# Minibinder interface with a Lactiplantibacillus transcriptional regulator

A tyrosine stands out from one helix of this binding site, close to an arginine, a lysine and a second tyrosine. The target is a transcriptional regulator from Lactiplantibacillus, possibly a single domain of it, and the binder is an 84-residue minibinder.

Target sequence: MKGELVVKSELNKSALAYLDDLYGEYRHLNNIIASTKIALATDYNHEVDENTSGSKSNRISRPQETIMIRYDSSPKLEFYEKVKKGIEDSLLCMTNEQKYIFKLRYDSNDYYDWETVGDIAGEKFIGKPYSHSGIYKKRYKMLELLGKKIGFC

Starting binder: MEIILKNIEDITSEEVLQDMIELMQALALQEADAEEKGEDFNEGTHDIDFYEKSENSIVSITGRREFDGDDVTFTVLDFEVVQL

A model of the two together, with the target as the first chain:
């Protein structure tokens, strides 16, 4: 051994911050997806009104199929659906400890900062607060899991 | 991001080396939080204890940690093993 070890990680600080934001959006994703679908359907109806004002050839024979094609073609909707699936896949792979931390931090009506999450989860699982570095190690593992599920690493 | 561990030739425990890597990953998150808050992150010399399950021992490491952009370097200065 040369006395040095270099480990490459595909998750830099910016990637880690972004993955944390994605977990933080989870509780809102159903609403965001629904609002996106409503906006896409509204744009379709507006386009239909404009297209039929002077032309018989612009009949739309299967509006539900056309709207579903717009959903399938929307990069915004595709992105949110991928994020939602990635988070749900990550949750299926989480330990009970990780799921509890997730609920406290990302899926709670109250805001808990990470120190408080570490105190509450630590008392439940080891009978004392997690150390400062301990909760950061747990954060990293949860973020890495999402990164793998959505193709960051 | 690169995690660079230096002067580790005498640390033969894979369990301890993996724990050191995981700690450096956690430190990158801590540094990112500090930057967001406009706070200084504490570089320099630190004493860190690692529990080695397979040997039921504590490996105490004195080392220097440094950040260069996204890269984290930890240089071992001294270490001691305490059998429990």
């Amino acid at each position: 051994m040369k006395g040095e070890l270099v480990v490459k990680s595909e998750l830099n600080k910016s990637a880690l911050a972004y993955l944390d934001d994605l977990y933080g959006e989870y509780r809102h994703l159903n609403n965001i997806i629904a609002s996106t679908k409503i906006a896409l359907a509204t744009d379709y109806n507006h386009e239909v009104d404009e297209n039929t004002s002077g032309s018989k050839s612009n009949r739309i024979s299967r509006p539900q199929e056309t709207i579903m094609i717009r959903y399938d073609s929307s990069p915004k909707l595709e992105f949110y659906e991928k994020v939602k699936k990635g988070i749900e896949d990550s949750l299926l792979c989480m330990t009970n400890e990780q799921k509890y931390i997730f609920k406290l931090r990302y899926d709670s009506n109250d805001y808990y900062d990470w120190e408080t999450v570490g105190d509450i989860a630590g008392e439940k699982f080891i009978g004392k607060p997690y150390s400062h570095s301990g909760i950061y190690k747990k954060r990293y593992k949860m973020l890495e899991l999402l990164g793998k599920k959505i193709g960051f690493c | 991001m690169e995690i660079i561990l230096k002067n580790i030739e005498d640390i033969t425990s894979e369990e301890v080396l993996q724990d050191m890597i995981e700690l450096m990953q956690a430190l990158a998150l801590q540094e990112a939080d500090a930057e967001e808050k406009g706070e200084d992150f504490n570089e320099g010399t630190h004493d860190i204890d690692f529990y080695e399950k397979s040997e039921n021992s504590i490996v105490s490491i004195t080392g220097r940690r440094e950040f260069d952009g996204d890269d984290v370097t930890f240089t071992v200065l001294d270490f001691e093993v305490v059998q429990l």

All structures and outcomes here are computed, not measured.

The binder's first strand pairs with a target strand through backbone hydrogen bonds at target Leu5, Val7 and Ser9. Its first helix lies across the tyrosine, target Tyr136, and reaches target Lys13 and Leu16. Each round tests a mutation on the running best, initially the starting binder.

## The helix face, the paired strand and the Asp70 loop

Round 1 tests Leu29Arg in the binder helix, where the leucine nestles among target Leu16, Tyr136, Arg139, Tyr140 and Leu143. At a first pass, the mutation is predicted to hurt binding badly. No reliable bound arrangement emerges. A long, positive side chain is probably hard to accommodate in a pocket that already includes Arg139.

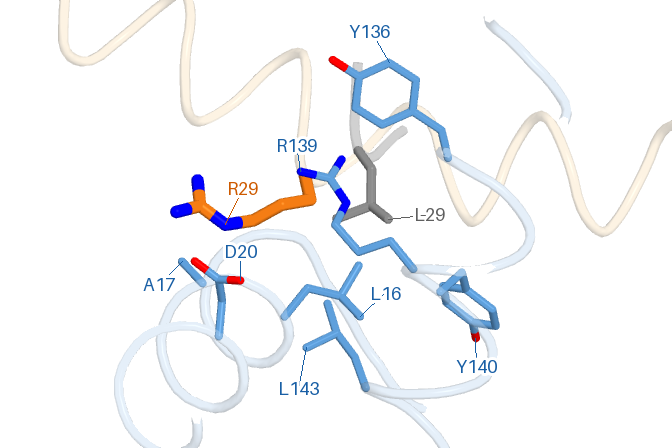
Leu29Arg near target Leu16, Tyr136, Arg139, Tyr140 and Leu143, with the old side chain gray, the new one orange and target residues blue. Each close-up shows one of several predicted models, with close polar atoms joined by dashes; some don't hold up in repeat predictions, and the text doesn't count them.

Round 2 tests Asp33Phe, a helical turn further on. The aspartate hydrogen-bonds to target Tyr136 and forms a salt bridge with Arg139. The variant is predicted to lower affinity. The phenylalanine touches target Ala17, Asp20 and Arg139, but can make neither polar bond, which likely explains the decline. Binder Glu35 also loses its salt bridge to target Lys13.

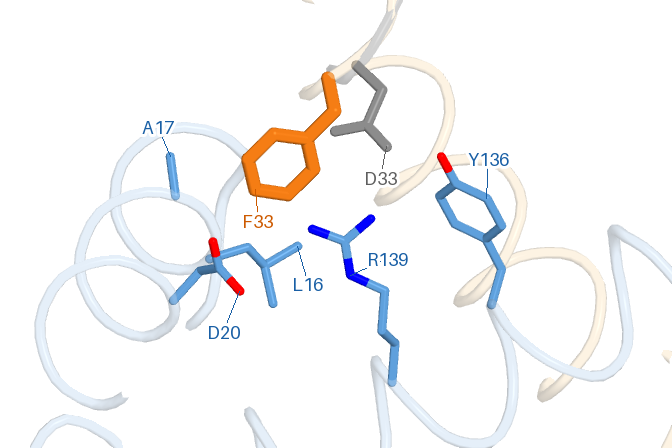
Asp33Phe with target Ala17, Asp20, Tyr136 and Arg139.

Round 3 tests Leu5Met in the binder's first strand, where the leucine meets the target's own Leu5 through both backbone and side chain. Versus the running best, it is expected to bind about equally well. Methionine keeps those contacts, suggesting that another flexible, nonpolar side chain can do the job. Leucine stays.

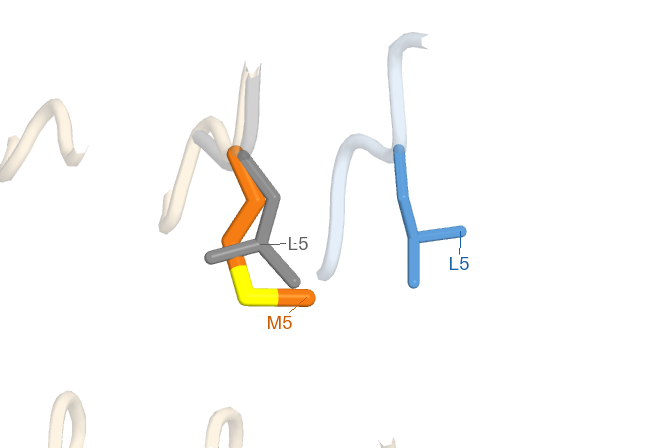
Leu5Met opposite target Leu5.

Round 4, Leu29His, returns to the leucine in the pocket between target Leu16 and Tyr136. The variant is modelled as a far worse binder than the running best. Its position on the target is uncertain, so no new contacts can be trusted. A rigid polar ring may be unable to fit the pocket while satisfying its hydrogen-bonding groups.

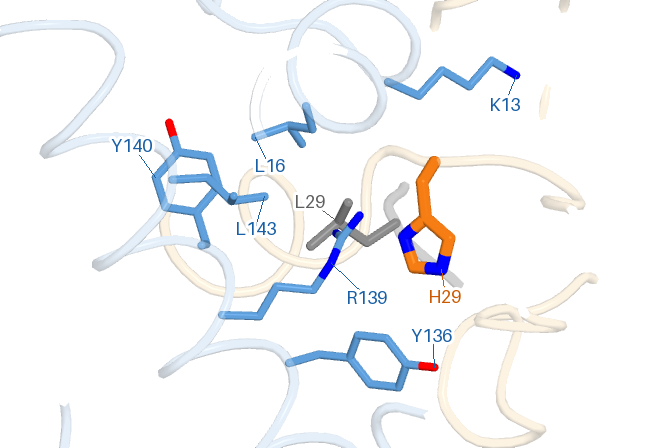
Leu29His with target Leu16, Tyr136, Arg139, Tyr140 and Leu143.

Round 5 tests Ala26Arg, replacing a small helix residue that rests against target Tyr136 and Lys137. When it is introduced, predicted binding declines sharply. The complex has no dependable placement, plausibly because the mutation brings a bulky positive group up against Lys137.

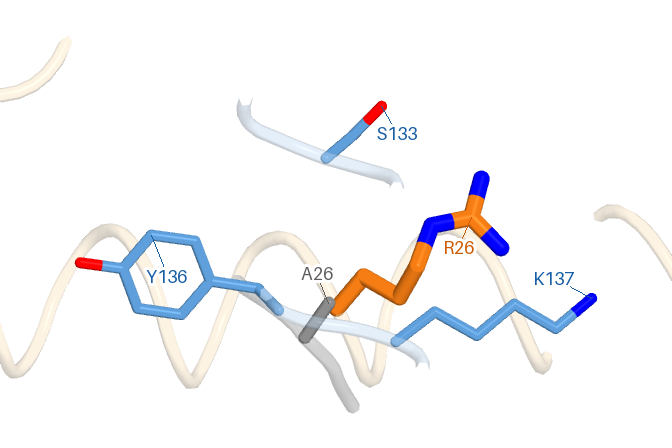
Ala26Arg beside target Ser133, Tyr136 and Lys137.

Round 6 tests Ala26Met at the same spot against target Tyr136 and Lys137. Computed affinity is roughly retained. Methionine touches both residues, although the binder loses the Glu22 salt bridge to target Lys141, the Leu23 contact with Lys137 and the Gln30 hydrogen bond to His132. Length alone therefore seems not to be arginine's problem, which points toward its charge. Alanine stays.

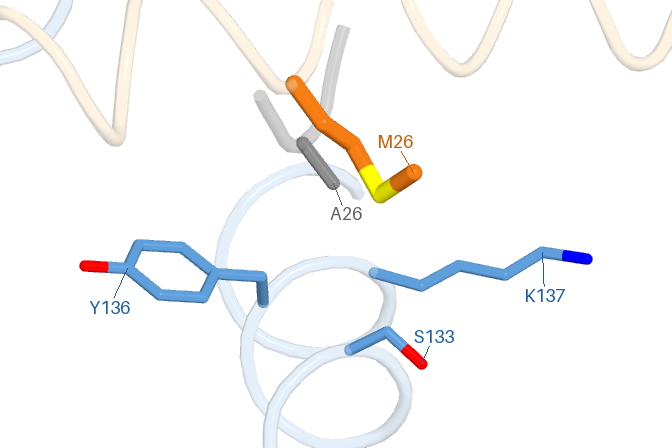
Ala26Met beside target Ser133, Tyr136 and Lys137.

Round 7 tests Asp70Tyr in a binder loop, where the aspartate touches and hydrogen-bonds to target Asn12. In the prediction, this seems to hurt binding. The tyrosine finds no lasting contact with the target, so a short hydrogen-bond acceptor is apparently more useful here than a large ring.

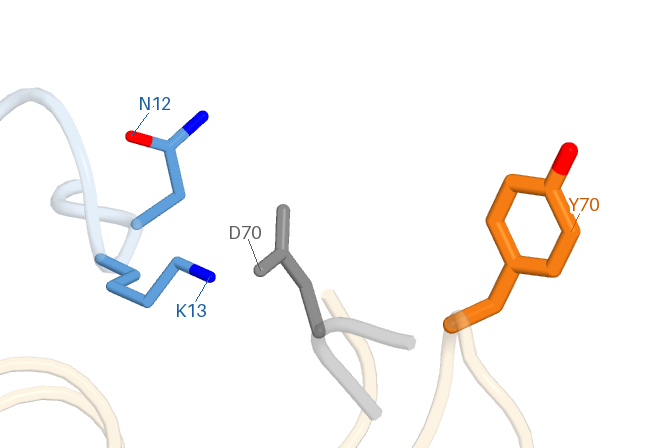
Asp70Tyr near target Asn12 and Lys13.

Round 8 tests Leu5Tyr, again at the strand residue paired with target Leu5. The variant is predicted to lower affinity greatly. Tyrosine keeps the backbone bond and side-chain contact, while binder Ala28 gains contact with target Lys13 and Gln30 loses its bond to His132. These shifts hardly explain so large a drop, though the ring may fit poorly where leucine and methionine are accepted.

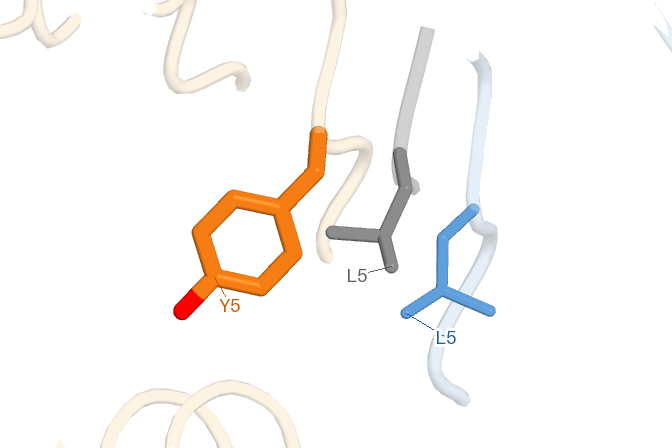
Leu5Tyr opposite target Leu5.

## The far end of the binder helix

Round 9 tests Glu36Arg, at a helix position with no persistent target contact. Versus the running best, it is expected to bind better. The arginine lies against target Ala17 and forms a salt bridge with Asp21. Reversing the charge probably suits this acidic stretch, which also includes target Asp20. The mutation is carried into the running best.

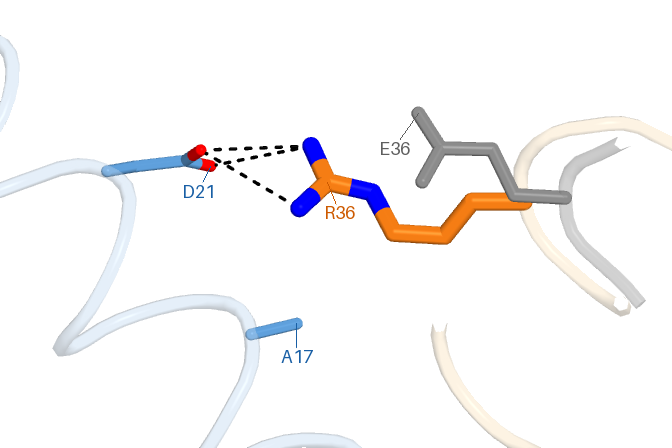
Glu36Arg with target Ala17 and Asp21.

Round 10 tests Arg36Trp, replacing the arginine that has just reached target Ala17 and Asp21. The variant is modelled as a much worse binder than the running best. Tryptophan instead meets target His132 and Tyr136, and binder Glu35 loses its salt bridge to Lys13. The new aromatic contacts apparently cannot make up for the lost charge pairs, and arginine stays.

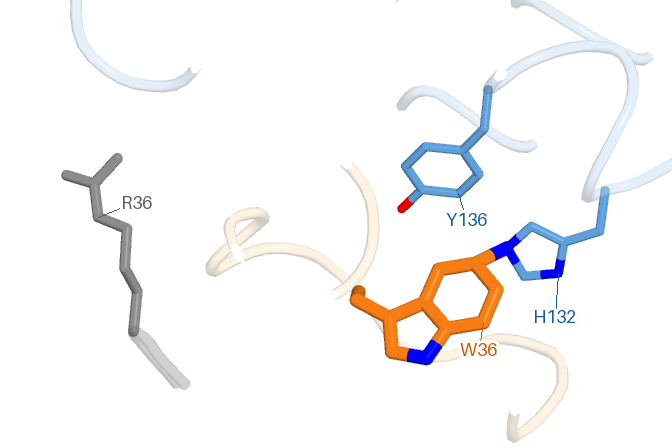
Arg36Trp with target His132 and Tyr136, the old binder superimposed on the new pose.

## The loop after the strand and the helix center

Round 11 tests Ile8Lys in the loop after the binder's first strand. The isoleucine makes a backbone hydrogen bond to target Gly3 and lies against Gly3, Glu4 and Leu5. With the mutation in place, predicted binding declines. Lysine keeps these contacts, but its neighbors rearrange: binder Lys6 gains a salt bridge to target Glu4, while Asn7 loses its backbone bond to Gly3 and Ile4 leaves Val6. A branched, nonpolar residue may hold this end of the pairing more firmly.

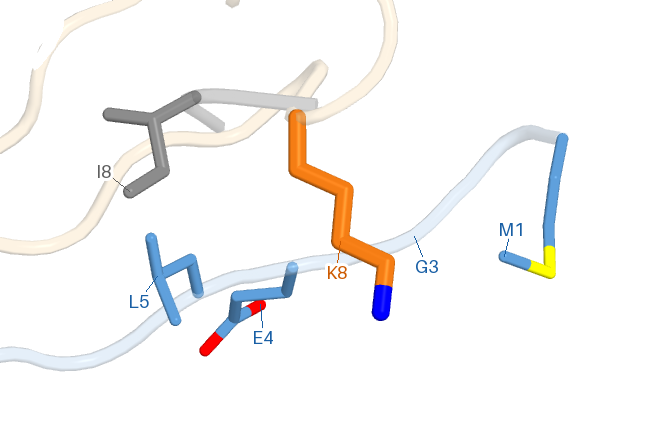
Ile8Lys with target Gly3, Glu4 and Leu5, the old binder overlaid on the new pose.

Round 12 tests Asn7Asp next door, where the asparagine bonds to target Gly3 through its backbone. Computed affinity is about the same as for the running best. Aspartate keeps that bond, as expected for a contact that does not use the side chain. Asparagine stays.

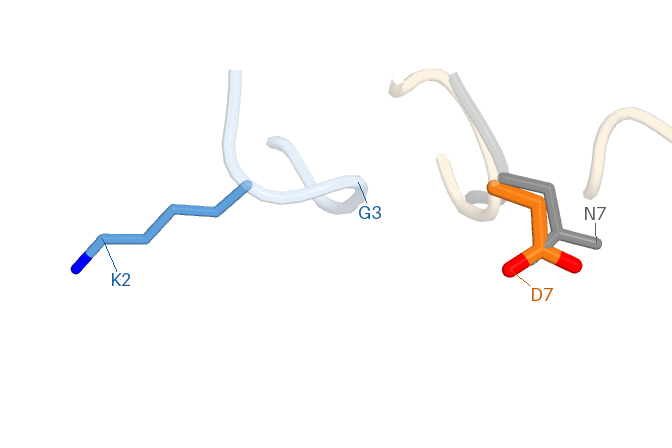
Asn7Asp near target Lys2 and Gly3.

Round 13 tests Leu29Gln at the helix center, where the leucine now touches target Leu16, Tyr136, Arg139 and Leu143. The mutation is predicted to help binding. Glutamine sits against Leu16, Tyr136 and Tyr140, and hydrogen-bonds to Arg139 and the backbone of Tyr136. Its neutral, flexible side chain seems to fill the pocket while reaching polar partners, a combination arginine and histidine apparently cannot manage.

Elsewhere, binder Asp70 shifts its hydrogen bond from target Asn12 to the Lys13 backbone, Ala26 gains contact with Ser133, and Glu35 loses its salt bridge to Lys13. Gln29 joins Arg36 in the running best.

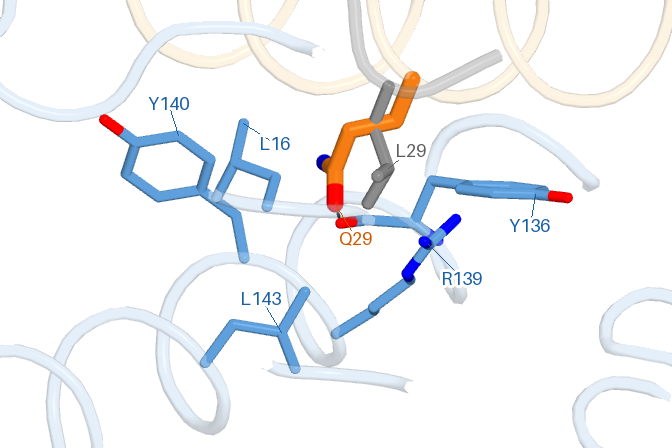
Leu29Gln among target Leu16, Tyr136, Arg139, Tyr140 and Leu143.

Round 14 tests Asp10Asn, at a binder loop residue that makes no sustained contact with the target. The variant is predicted to preserve affinity. Asparagine also stays clear of the target, so this charge probably matters little to the interface. The mutation is not kept.

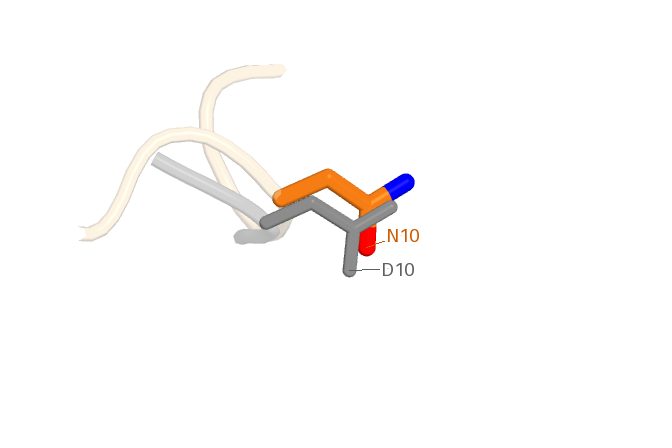
Asp10Asn, with no target residue close enough to be drawn.

## The flanks of the helix and strands

Round 15 tests Ala32Val, where the binder helix rests against target Lys13. Versus the running best, it is expected to bind worse. Valine touches Ala17 as well as Lys13, but binder Leu23 loses contact with target Lys137 and Ala26 with Ser133. The branched side chain may nudge the helix out of position, and valine is also a poorer helix former than alanine.

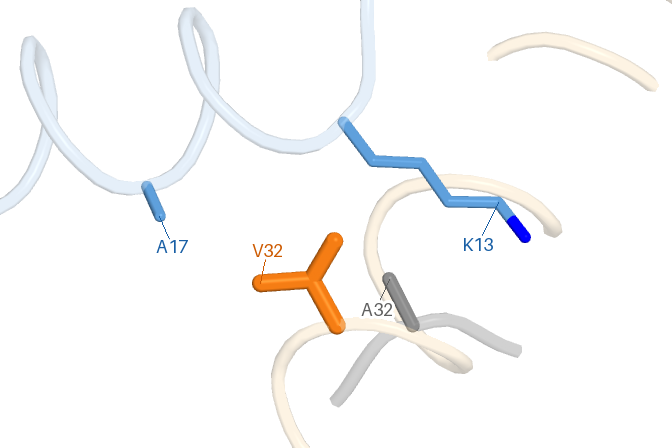
Ala32Val against target Lys13 and Ala17.

Round 16 tests Glu22Leu, at a helix residue that only grazes target Lys137. The variant is modelled as a worse binder than the running best. Leucine lies against target Lys137, Tyr140 and Lys141, but binder Gln29 loses its contact and backbone-directed hydrogen bond with Tyr136. Extra packing at the edge seems to come at the center's expense, and an acid may suit the nearby lysines better.

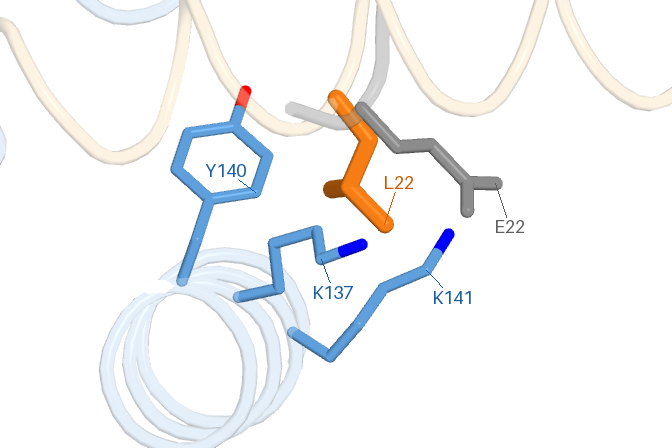
Glu22Leu with target Lys137, Tyr140 and Lys141.

Round 17 tests Ile4Val in the binder's first strand, where the isoleucine touches target Glu4 and Val6. When it is introduced, predicted binding holds about steady. Valine reaches the same residues and is similarly suited to a strand, so the extra carbon appears dispensable. Isoleucine stays.

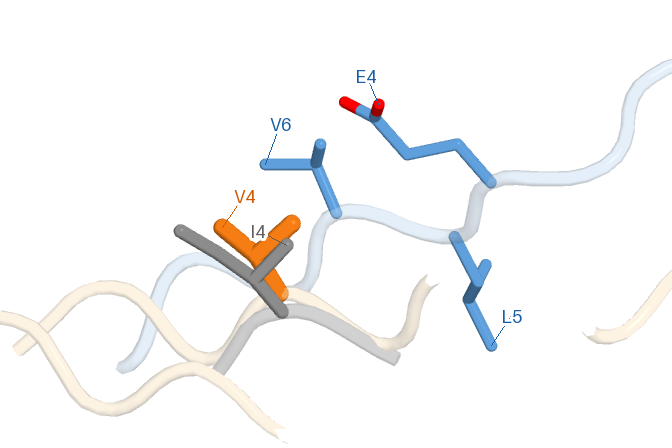
Ile4Val across from target Glu4, Leu5 and Val6.

Round 18 tests Phe67Val in the binder's third strand, where the ring just brushes target Lys13. Computed affinity is essentially retained. Valine makes no lasting target contact, and around Lys13 the binder loses a Gly69 backbone bond but gains a Glu31 contact. The ring probably contributes little to the interface, though the mutation is not adopted.

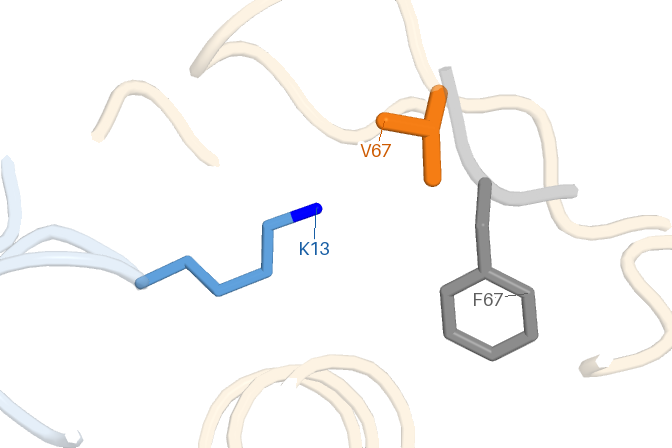
Phe67Val near target Lys13.

Round 19 tests Glu9Leu in the loop after the first strand, where the glutamate touches target Gly3. In the prediction, this seems to hurt binding. Leucine contacts target Met1 and Lys2 instead, and the binder gains hydrogen bonds elsewhere, so the contacts do not clearly explain the decline. An acid may simply be more at home beside the target's positively charged amino terminus.

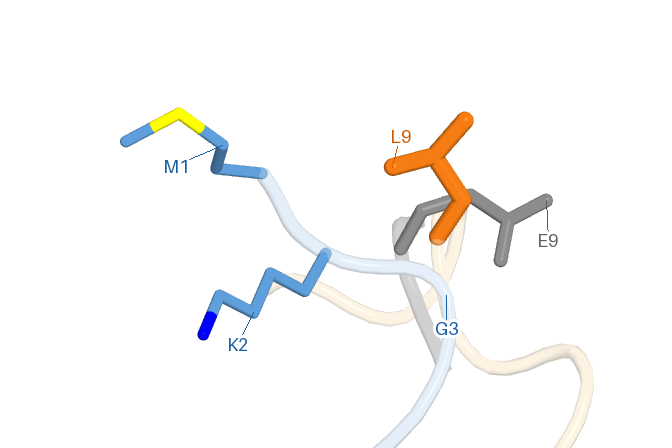
Glu9Leu with target Met1, Lys2 and Gly3.

## The whole interface

The best design overall comes from round 13 and carries Leu29Gln and Glu36Arg. It is predicted to bind better than the starting binder, with a confidently modelled interface.

Final binder: MEIILKNIEDITSEEVLQDMIELMQALAQQEADAERKGEDFNEGTHDIDFYEKSENSIVSITGRREFDGDDVTFTVLDFEVVQL

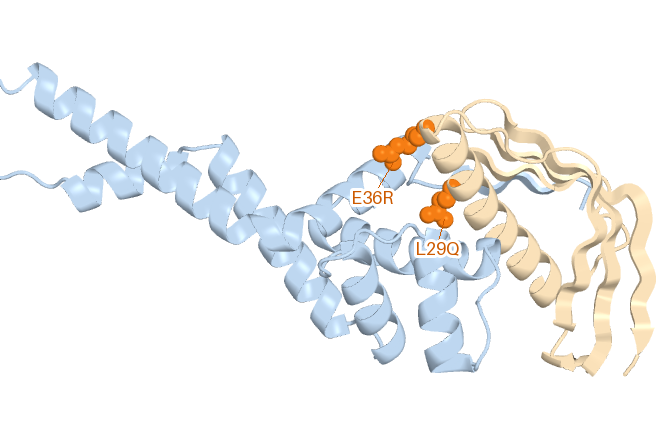
The final complex, with the target pale blue, the binder pale orange and the side chains that differ from the start as orange spheres.

The predictions favor a binder that pairs a strand with the target's amino-terminal strand and seats a helix over Tyr136. At the helix center, they favor neutral, flexible Gln29, which combines packing with hydrogen bonds to target Arg139 and the Tyr136 backbone, alongside Asp33, which engages the same residues. Leucine is a lesser option at position 29, and arginine and histidine are strongly disfavored.

Around that center, position 32 prefers alanine to valine, and position 26 accepts alanine or methionine but not arginine. Arginine is favored over glutamate or tryptophan at position 36. Its salt bridge to target Asp21 appears when it is introduced but is not among the final model's contacts, so that explanation remains tentative.

Along the strand, the predictions favor nonpolar side chains of moderate size: isoleucine or valine at binder position 4, leucine or methionine at 5, and isoleucine at 8. Positions 7, 10 and 67 tolerate the substitutions tried. Tyrosine at 5 and lysine at 8 are best avoided, as is replacing the acids at 9, 22, 33 or 70 with hydrophobic or aromatic residues, even where the replacement adds contacts.